# Mutations in a nanobody modelled against a POTRA domain-containing protein

The target is a POTRA domain-containing protein from Enterobacterales.

Target sequence: TSFAYGANLRLKVEGLEGQLEKNVRVQLSNITTEEVAPDGRVRARVEKAIKEGLRPLGYYQPTVTFSYQENTPPTRPVLTAKVELG

Starting nanobody, numbered sequentially along the chain: QVQLVESGGGSVQAGGSLRLSCAASGSTYRINIFGWFRQAPGKEREGVAALILLIDTPYYADSVKGRFTVSLDNAKNTVYLQMNSLKPEDTALYYCAASLRGGRLFFEPSRYDYWGQGTQVTVSA

Backbone model:
Amino acid sequence: TSFAYGANLRLKVEGLEGQLEKNVRVQLSNITTEEVAPDGRVRARVEKAIKEGLRPLGYYQPTVTFSYQENTPPTRPVLTAKVELG
Amino acid sequence: QVQLVESGGGSVQAGGSLRLSCAASGSTYRINIFGWFRQAPGKEREGVAALILLIDTPYYADSVKGRFTVSLDNAKNTVYLQMNSLKPEDTALYYCAASLRGGRLFFEPSRYDYWGQGTQVTVSA
Repeated sequence: TSFAYGANLRLKVEGLEGQLEKNVRVQLSNITTEEVAPDGRVRARVEKAIKEGLRPLGYYQPTVTFSYQENTPPTRPVLTAKVELG
Repeated sequence: QVQLVESGGGSVQAGGSLRLSCAASGSTYRINIFGWFRQAPGKEREGVAALILLIDTPYYADSVKGRFTVSLDNAKNTVYLQMNSLKPEDTALYYCAASLRGGRLFFEPSRYDYWGQGTQVTVSA
């Protein structure tokens, strides 16, 4: 199984604005390049970070769905997390 | 193993612009954060800008917000610092730094694993 690490993957988050987005981005900054591969492990790690960013602001049951865009180097592949606040 | 080489420094008048480059080589795919730091004579090294590569998110010191922009050219493994509206107080030796770790404290020098030799920026009144 091929993995992309850190600088070879871009993560986008959709469905959040303002303070919610800022707090989630702080949590996402904790994800290390060694933890990131474009597979199920990275999705679970990202989902956890998103939930940790939203819980202190009162959102306990967000729905996170993922999509993945393969790209040709030097364009990084993109993993997009779409968040719907419950 | 990562090597960083800065370039693009020089002398400009206040109000001018410069673009610094930081070419990275080696195991660059492992870099999680690039940082730009500066050090003026007699002062401590201070963080100026950082780029979190996974989420493509920049952070800036208050003193440079709106004037400096950090960006990445992934094809060239090169990080840029575009410096606009330069002021004499921006005069310093500018360093590029890279970290393989995630986390906060983007402007703490001790969290960065690799450093370039620096490039001088001098802004005259």

All structures were computed, and every statement about binding is a prediction drawn from a modelled interface rather than a measurement.

## 1. R104P

The CDR3 mutation R104P left computed binding essentially unchanged, and the starting nanobody remained the running best. The arginine had rested against target V26, whereas the proline met N30, further along the same helix. The pose shifted, bringing binder I55 against target S29 and taking binder F106 away from it. The arginine's charge and length therefore seemed dispensable.

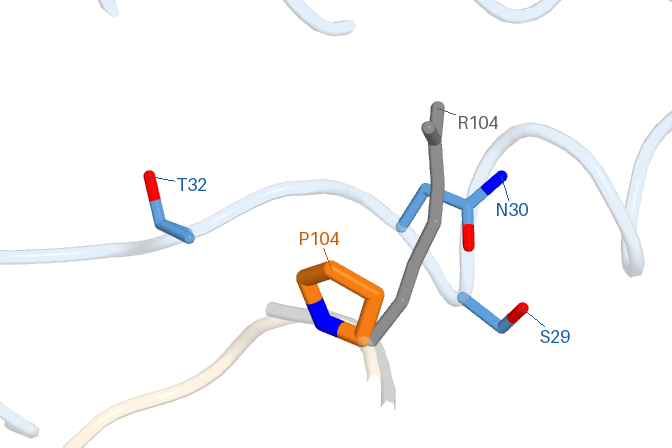
R104P near target S29, N30 and T32, with the old binder laid onto the new pose, the old side chain gray, the new one orange and target residues blue. Dashes in these pictures mark polar contacts in a single prediction; some don't hold up in repeat predictions, and the text doesn't count them.

## 2. T28N

With T28N in CDR1, the design ranked level with the running best and was not retained. The threonine had made no consistent contact, and the asparagine only grazed S2 and A4 in the target's N-terminal loop. Binder I31 gained a backbone hydrogen bond with target G6, and framework N77 settled against target F3, but these additions brought no predicted benefit.

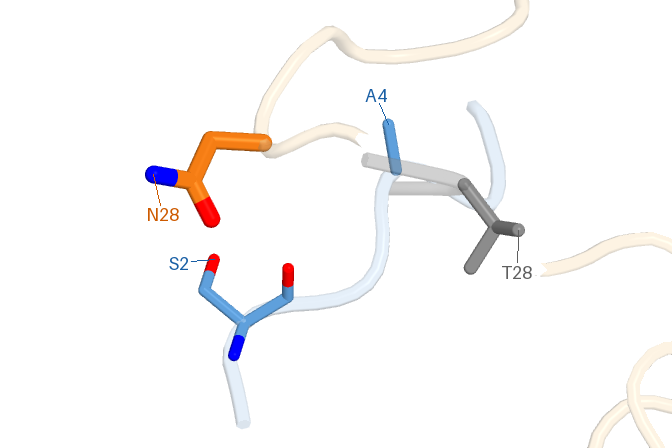
T28N beside target S2 and A4, with the old binder laid onto the new pose.

## 3. D56M

D56M, in CDR2, scored below the running best and was dropped. The aspartate had formed a salt bridge with R10 on a target strand. Methionine still lay against that arginine but could not pair with its charge, which probably explains the decline. The pose also moved: binder L53 and I55 gained contacts with target R76 and S29, respectively, while binder F106 left S29.

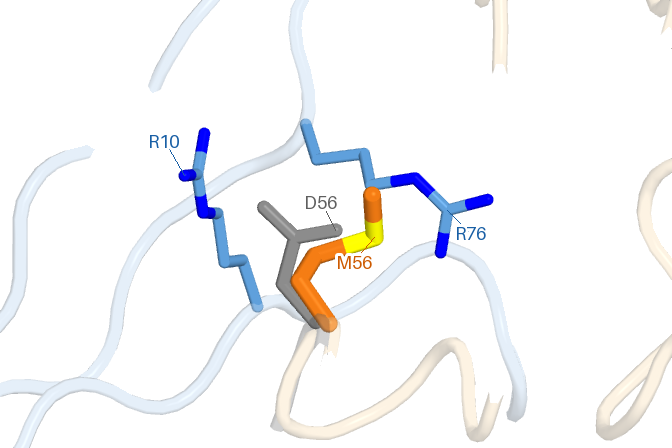
D56M with target R10 and R76.

## 4. L54V+Y59M

Computed binding went down with the CDR2 pair L54V+Y59M, which was discarded. Binder L54 had nestled among target L9, L11, I31 and V36 and formed a backbone hydrogen bond with L11, while binder Y59 had only brushed target R25. The new design could not be placed reliably. A shorter, β-branched valine may fill the hydrophobic site poorly, although its effect cannot be separated from that of Y59M.

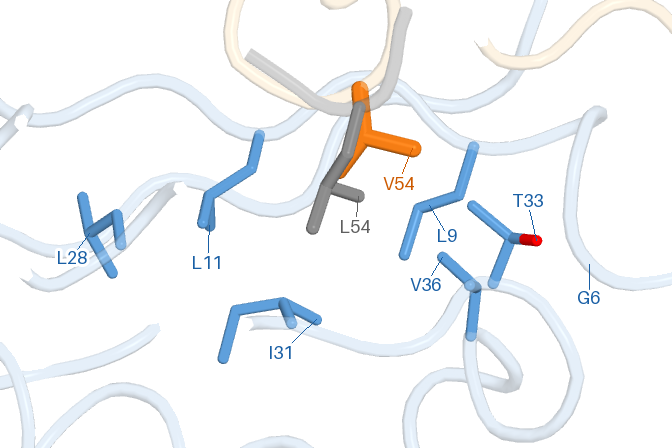
L54V among target residues including L9, L11, I31 and V36.

## 5. D56G

The calculation strongly disfavored D56G, and the aspartate stayed. No trustworthy pose emerged, so the new contacts could not be read. Glycine removes both the charge that paired with target R10 and the side chain that lay against it, and it may also loosen CDR2. This would fit a larger penalty than that of methionine, which at least kept touching R10.

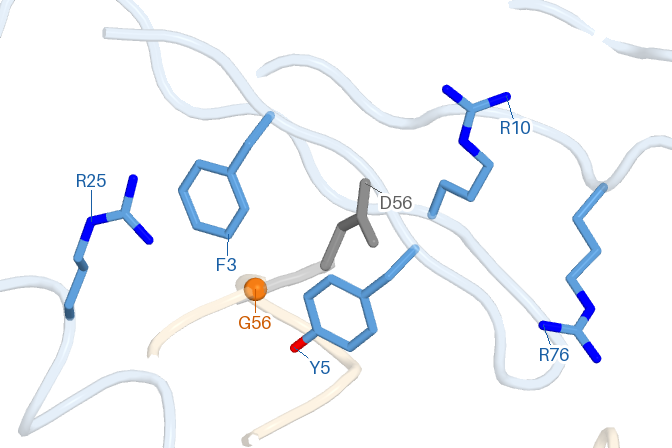
D56G with target residues including R10, R25 and R76.

## 6. N32R

N32R, in CDR1, underperformed the running best in silico and was set aside. The asparagine had sat against target T33. The arginine instead reached target E34, lying along it and hydrogen bonding to its backbone without forming a salt bridge, and binder I55 gained contact with target S29. The contacts do not clearly explain the loss, though a compact residue may suit the space beside T33 better.

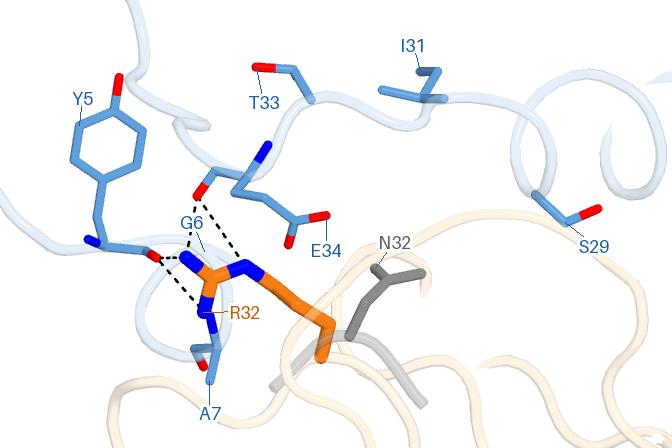
N32R near target residues including T33 and E34.

## 7. R104P+F106Y

The CDR3 combination R104P+F106Y scored on a par with the running best and was not carried forward. The proline gave up the arginine's contact with target V26 and only skimmed N30. The tyrosine found no stable partner, whereas the phenylalanine had touched target S29, which now met binder I55. Since R104P alone had also been neutral, the added hydroxyl appeared to contribute little in this setting.

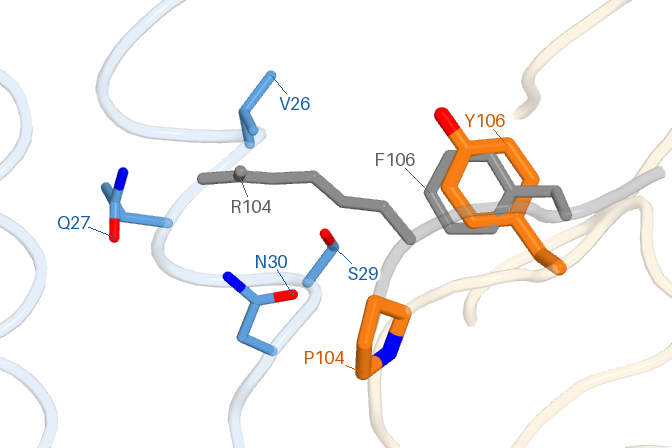
R104P+F106Y beside target V26, Q27, S29 and N30.

## 8. R30L+L54R

R30L+L54R, spanning CDR1 and CDR2, ranked far lower than the running best and was rejected. Binder R30 had been only loosely in touch with target T33 and E34, whereas binder L54 had occupied the hydrophobic site. The model gave no dependable arrangement for the new complex. Burying a charge among leucine, isoleucine and valine side chains is a plausible cause, but the loss of R30 may also have contributed.

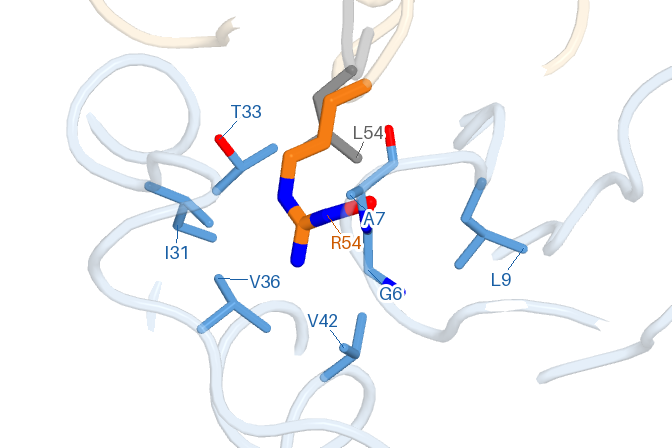
L54R among target residues including L9, I31 and V36.

## 9. F34V+F106Y

Computed binding went up with F34V+F106Y, and this design became the running best. In CDR1, F34 had lacked a lasting target contact, but the smaller valine lay against target Y5, perhaps because it left room for that ring. In CDR3, the tyrosine replaced a simple contact with target S29 by a hydrogen bond. F106Y had brought no gain alongside R104P, which hints at a role for V34, but neither mutation was tested alone.

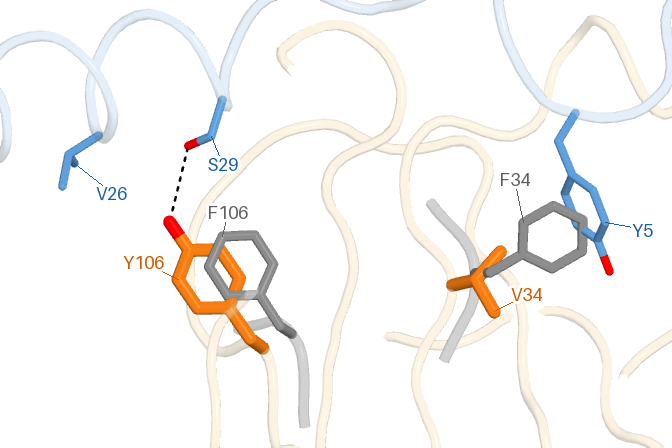
F34V+F106Y with target Y5, V26 and S29.

## 10. I33V+L54F

The calculation neither favored nor disfavored I33V+L54F, so the running best stood. Position 33 of CDR1 made no regular target contact with either side chain. At binder position 54, phenylalanine preserved the backbone hydrogen bond with target L11 and the contacts with L11, I31 and V36, and also reached L9 and V46. The site evidently had room for a larger hydrophobic group, but the wider contact earned no predicted advantage for the pair.

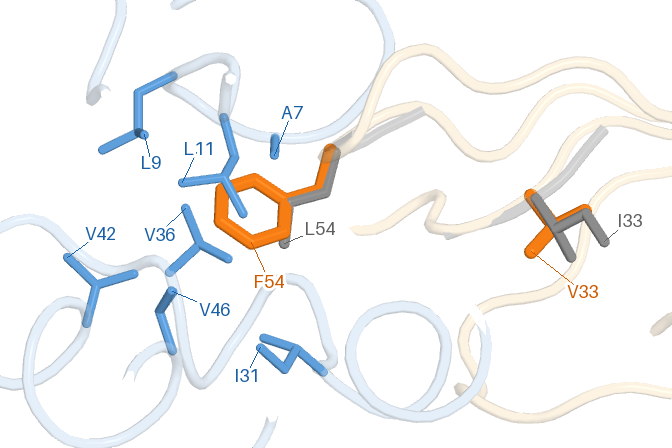
I33V+L54F with target residues including L9, L11, I31, V36 and V46.

## 11. G102N+G103R

Replacing adjacent CDR3 glycines through G102N+G103R lowered computed binding, and both glycines were kept. Binder G102 had been at the fringe of the interface, whereas the asparagine lay against target S29 and N30 and hydrogen bonded to the backbone of S29 and I31. However, R103 lost the backbone hydrogen bond that G103 had made with S29, and binder I52 also parted from S29. These losses may have outweighed the gains, although the mutations were not separated.

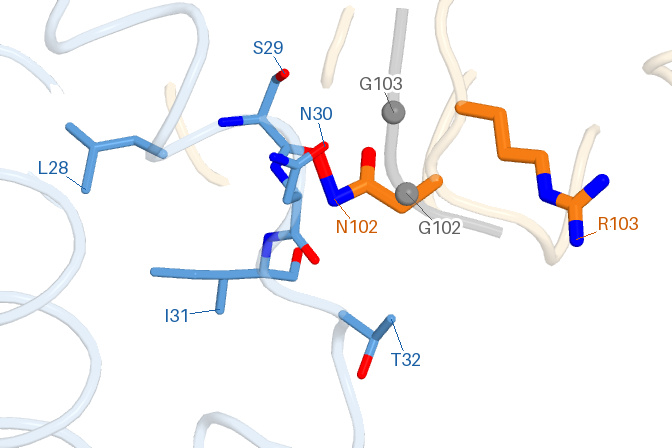
G102N+G103R beside target L28, S29, N30, I31 and T32.

## 12. T57H

T57H, in CDR2, outperformed the running best in silico and took its place. The threonine had hydrogen bonded to R25 on the target helix. Histidine kept a hydrogen bond and also lay against the arginine, as a flat, polar ring is well suited to do. Binder Y59 gained its own hydrogen bond to R25, and framework N77 gained one to the backbone of target F3. Fuller engagement of R25 was the likely benefit.

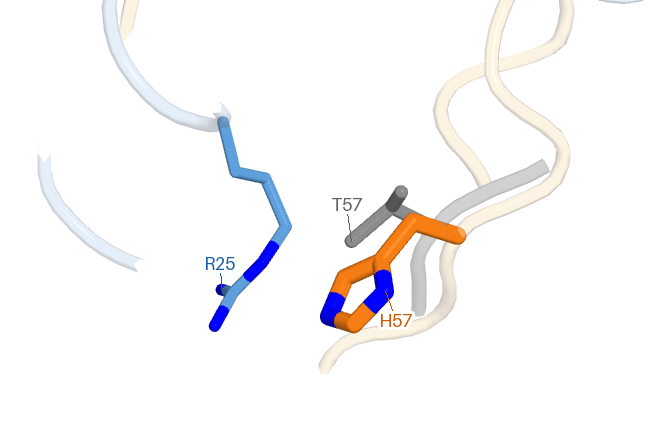
T57H with target R25.

## 13. R104A

R104A made no appreciable difference to the ranking and was not adopted. Shortening this CDR3 side chain removed its contact with target V26 and left only a glancing approach to N30. Together with the proline designs, this suggested that the V26 contact contributed little to predicted binding.

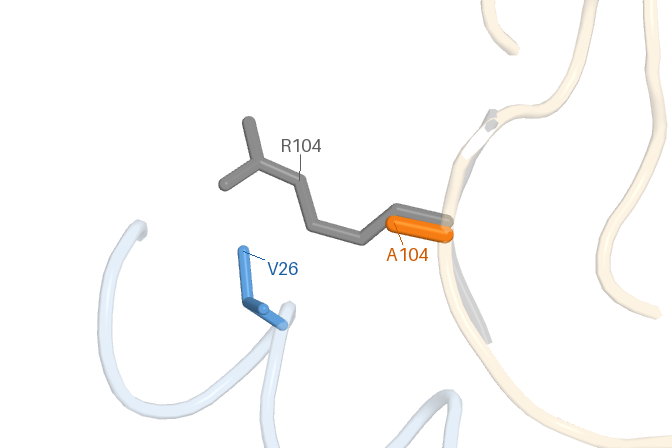
R104A near target V26.

## 14. G103Y

The CDR3 mutation G103Y was disfavored by the calculation, leaving the running best in place. The glycine backbone had hydrogen bonded to target S29 and N30, but the tyrosine made only faint contact with either. Arginine at this position had likewise lost the bond to S29. Both results suggest that a bulky side chain prevents the loop backbone from approaching the helix closely.

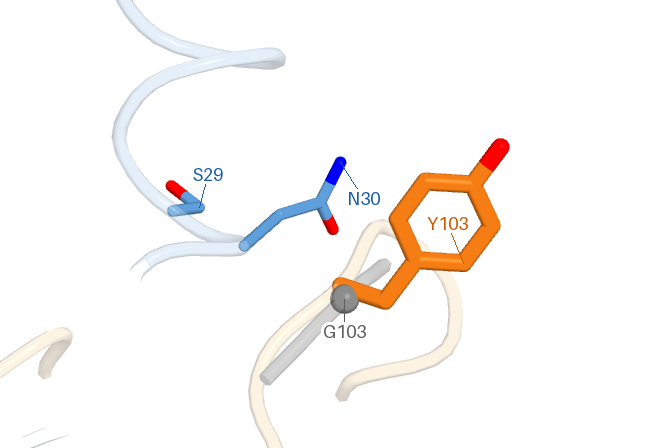
G103Y beside target S29 and N30.

## 15. Y29L+Y106S

Y29L+Y106S scored below the running best and went no further. In CDR1, the leucine retained the hydrogen bond to target T33, which came from the binder's backbone. In CDR3, the serine lost the tyrosine's hydrogen bond to target S29, presumably because its hydroxyl could not reach as far. Framework N77 also lost contact with target A4. The missing S29 bond is a plausible cause, but removing the Y29 ring could have mattered too.

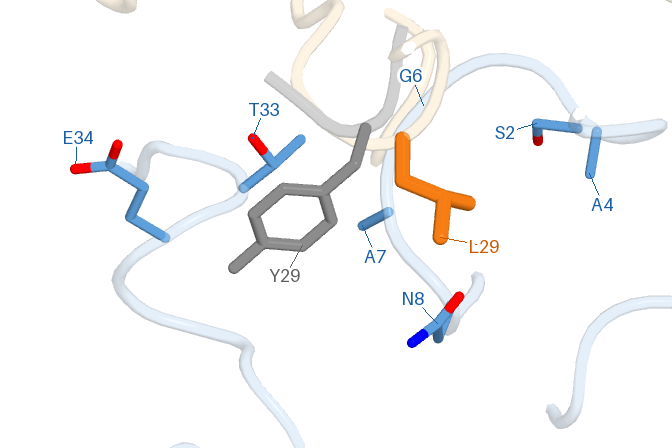
Y29L with target residues including A4, G6, T33 and E34.

## 16. S99N

The design carrying S99N in CDR3 ranked higher and became the running best. Neither serine nor asparagine made a persistent contact with the target. Elsewhere, framework N77 gained a hydrogen bond to the backbone of target S2 but stopped resting against A4. Binder R30 lost its backbone hydrogen bond to target T33, and binder I55 lost contact with target L11. These exchanges do not explain the gain, which may have arisen indirectly through the shape of CDR3.

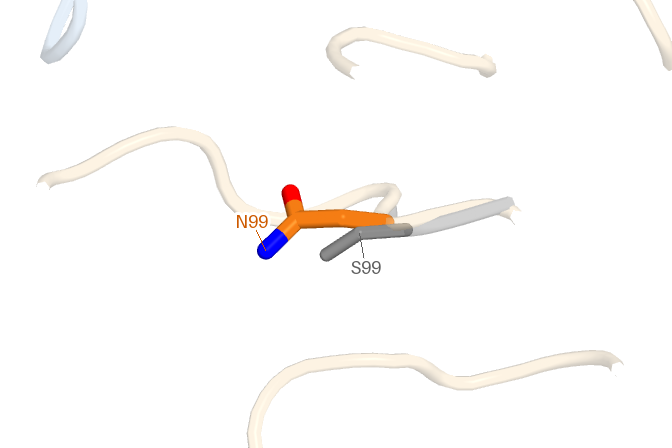
S99N, with no target residue close enough to be drawn.

## 17. N32L+H57M

Computed binding fell sharply with N32L+H57M, and the pair was abandoned. In CDR1, leucine touched target T32 and T33 but lost the asparagine's hydrogen bond to the T33 backbone. In CDR2, methionine stayed against target R25 without the histidine's hydrogen bond. The Y59 bond to target R25, the R30 salt bridge with target E34 and the N77 bond to target S2 also disappeared. New contacts from binder L53 and I55 did not compensate. The loss of polar pairing probably drove the decline, though neither mutation can be singled out.

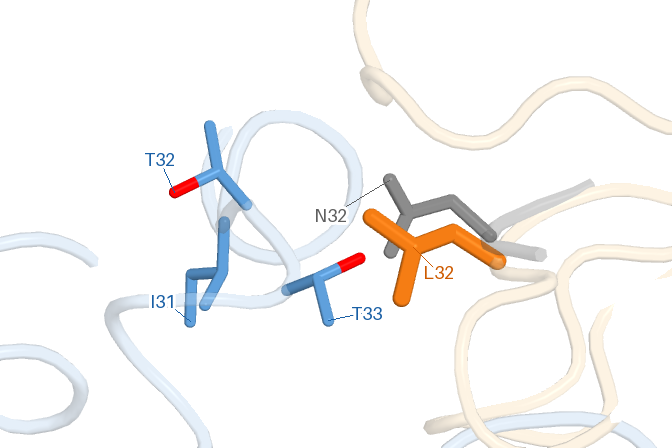
N32L beside target I31, T32 and T33.

## 18. I52P

I52P, in CDR2, scored far below the running best and was not kept. The isoleucine had leaned on target S29, whereas the proline had no consistent partner. Binder R30 and N32 gained contacts with target T33, as did binder L53 with target G6, while N77 lost its bond to target S2. These changes seem modest for so large a penalty. Proline restricts the backbone and lacks an amide hydrogen, so it may have strained the segment that presents L54 and D56.

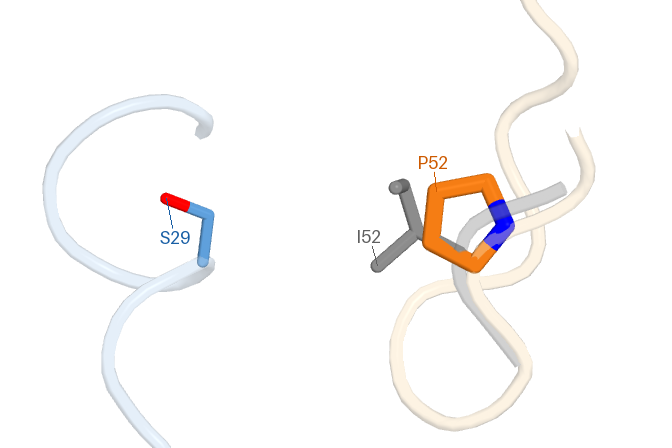
I52P near target S29.

## 19. D56W

D56W underperformed by a wide margin in silico, and the running best was unchanged. Tryptophan lay against target R10 but could not reproduce the salt bridge. Binder I55 regained contact with target L11, and N77 regained A4 while losing its bond to S2. Small, flexible and aromatic replacements had now all ranked below aspartate, which points to its negative charge as the important feature.

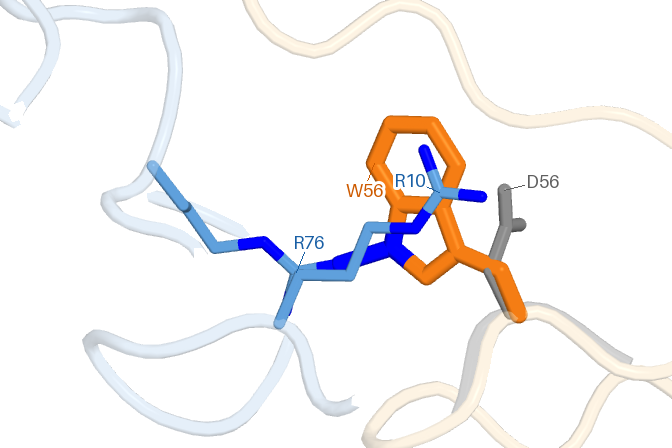
D56W with target R10 and R76.

## The final nanobody and the target's preferences

The best design overall was design 16, which carried F34V+T57H+S99N+F106Y. It ranked far higher than the starting nanobody, and its interface was predicted with confidence.

Final sequence: QVQLVESGGGSVQAGGSLRLSCAASGSTYRINIVGWFRQAPGKEREGVAALILLIDHPYYADSVKGRFTVSLDNAKNTVYLQMNSLKPEDTALYYCAANLRGGRLYFEPSRYDYWGQGTQVTVSA

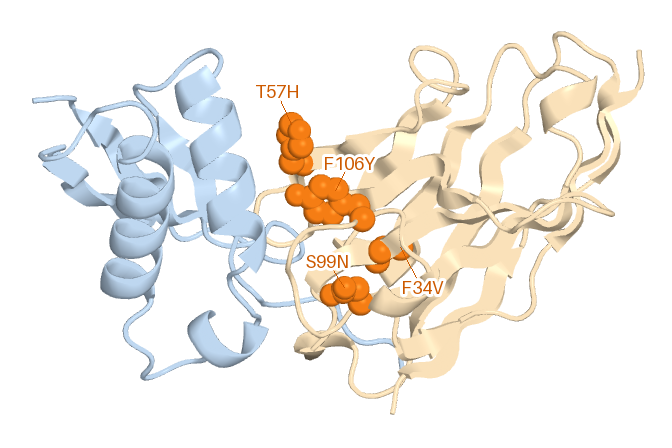
The whole final complex, with the target pale blue, the binder pale orange and the side chains that differ from the start shown as orange spheres.

The predictions favored an interface centred on CDR2. Binder position 54 suited a sizeable hydrophobic residue, leucine or phenylalanine, against target L11, I31 and V36, with its backbone bonded to L11. Position 56 called for aspartate opposite target R10. Histidine at 57, supported by Y59, gave target R25 polar ring partners, and isoleucine was preferred to proline at 52.

In CDR3, the calculation favored glycine at 103, whose backbone bonded to target S29, while position 104 tolerated proline or alanine. Asparagine at 99 helped without an evident contact. Tyrosine at 106, bonded to S29, was favored together with valine at 34 in CDR1. That valine joined binder A24, I31, L53, L72 and V79 around target Y5, while framework N77 held the backbone of target S2 to A4, although most of this patch was never varied. Asparagine remained the preferred residue at 32, beside target T33.

The predictions argued against removing the charge at 56, placing proline at 52, or adding bulk at 103 or arginine at 32. With less certainty, because the mutations came in pairs, they also argued against valine or arginine at 54, serine at 106, and nonpolar replacements for the hydrogen bonding side chains at 32 and 57.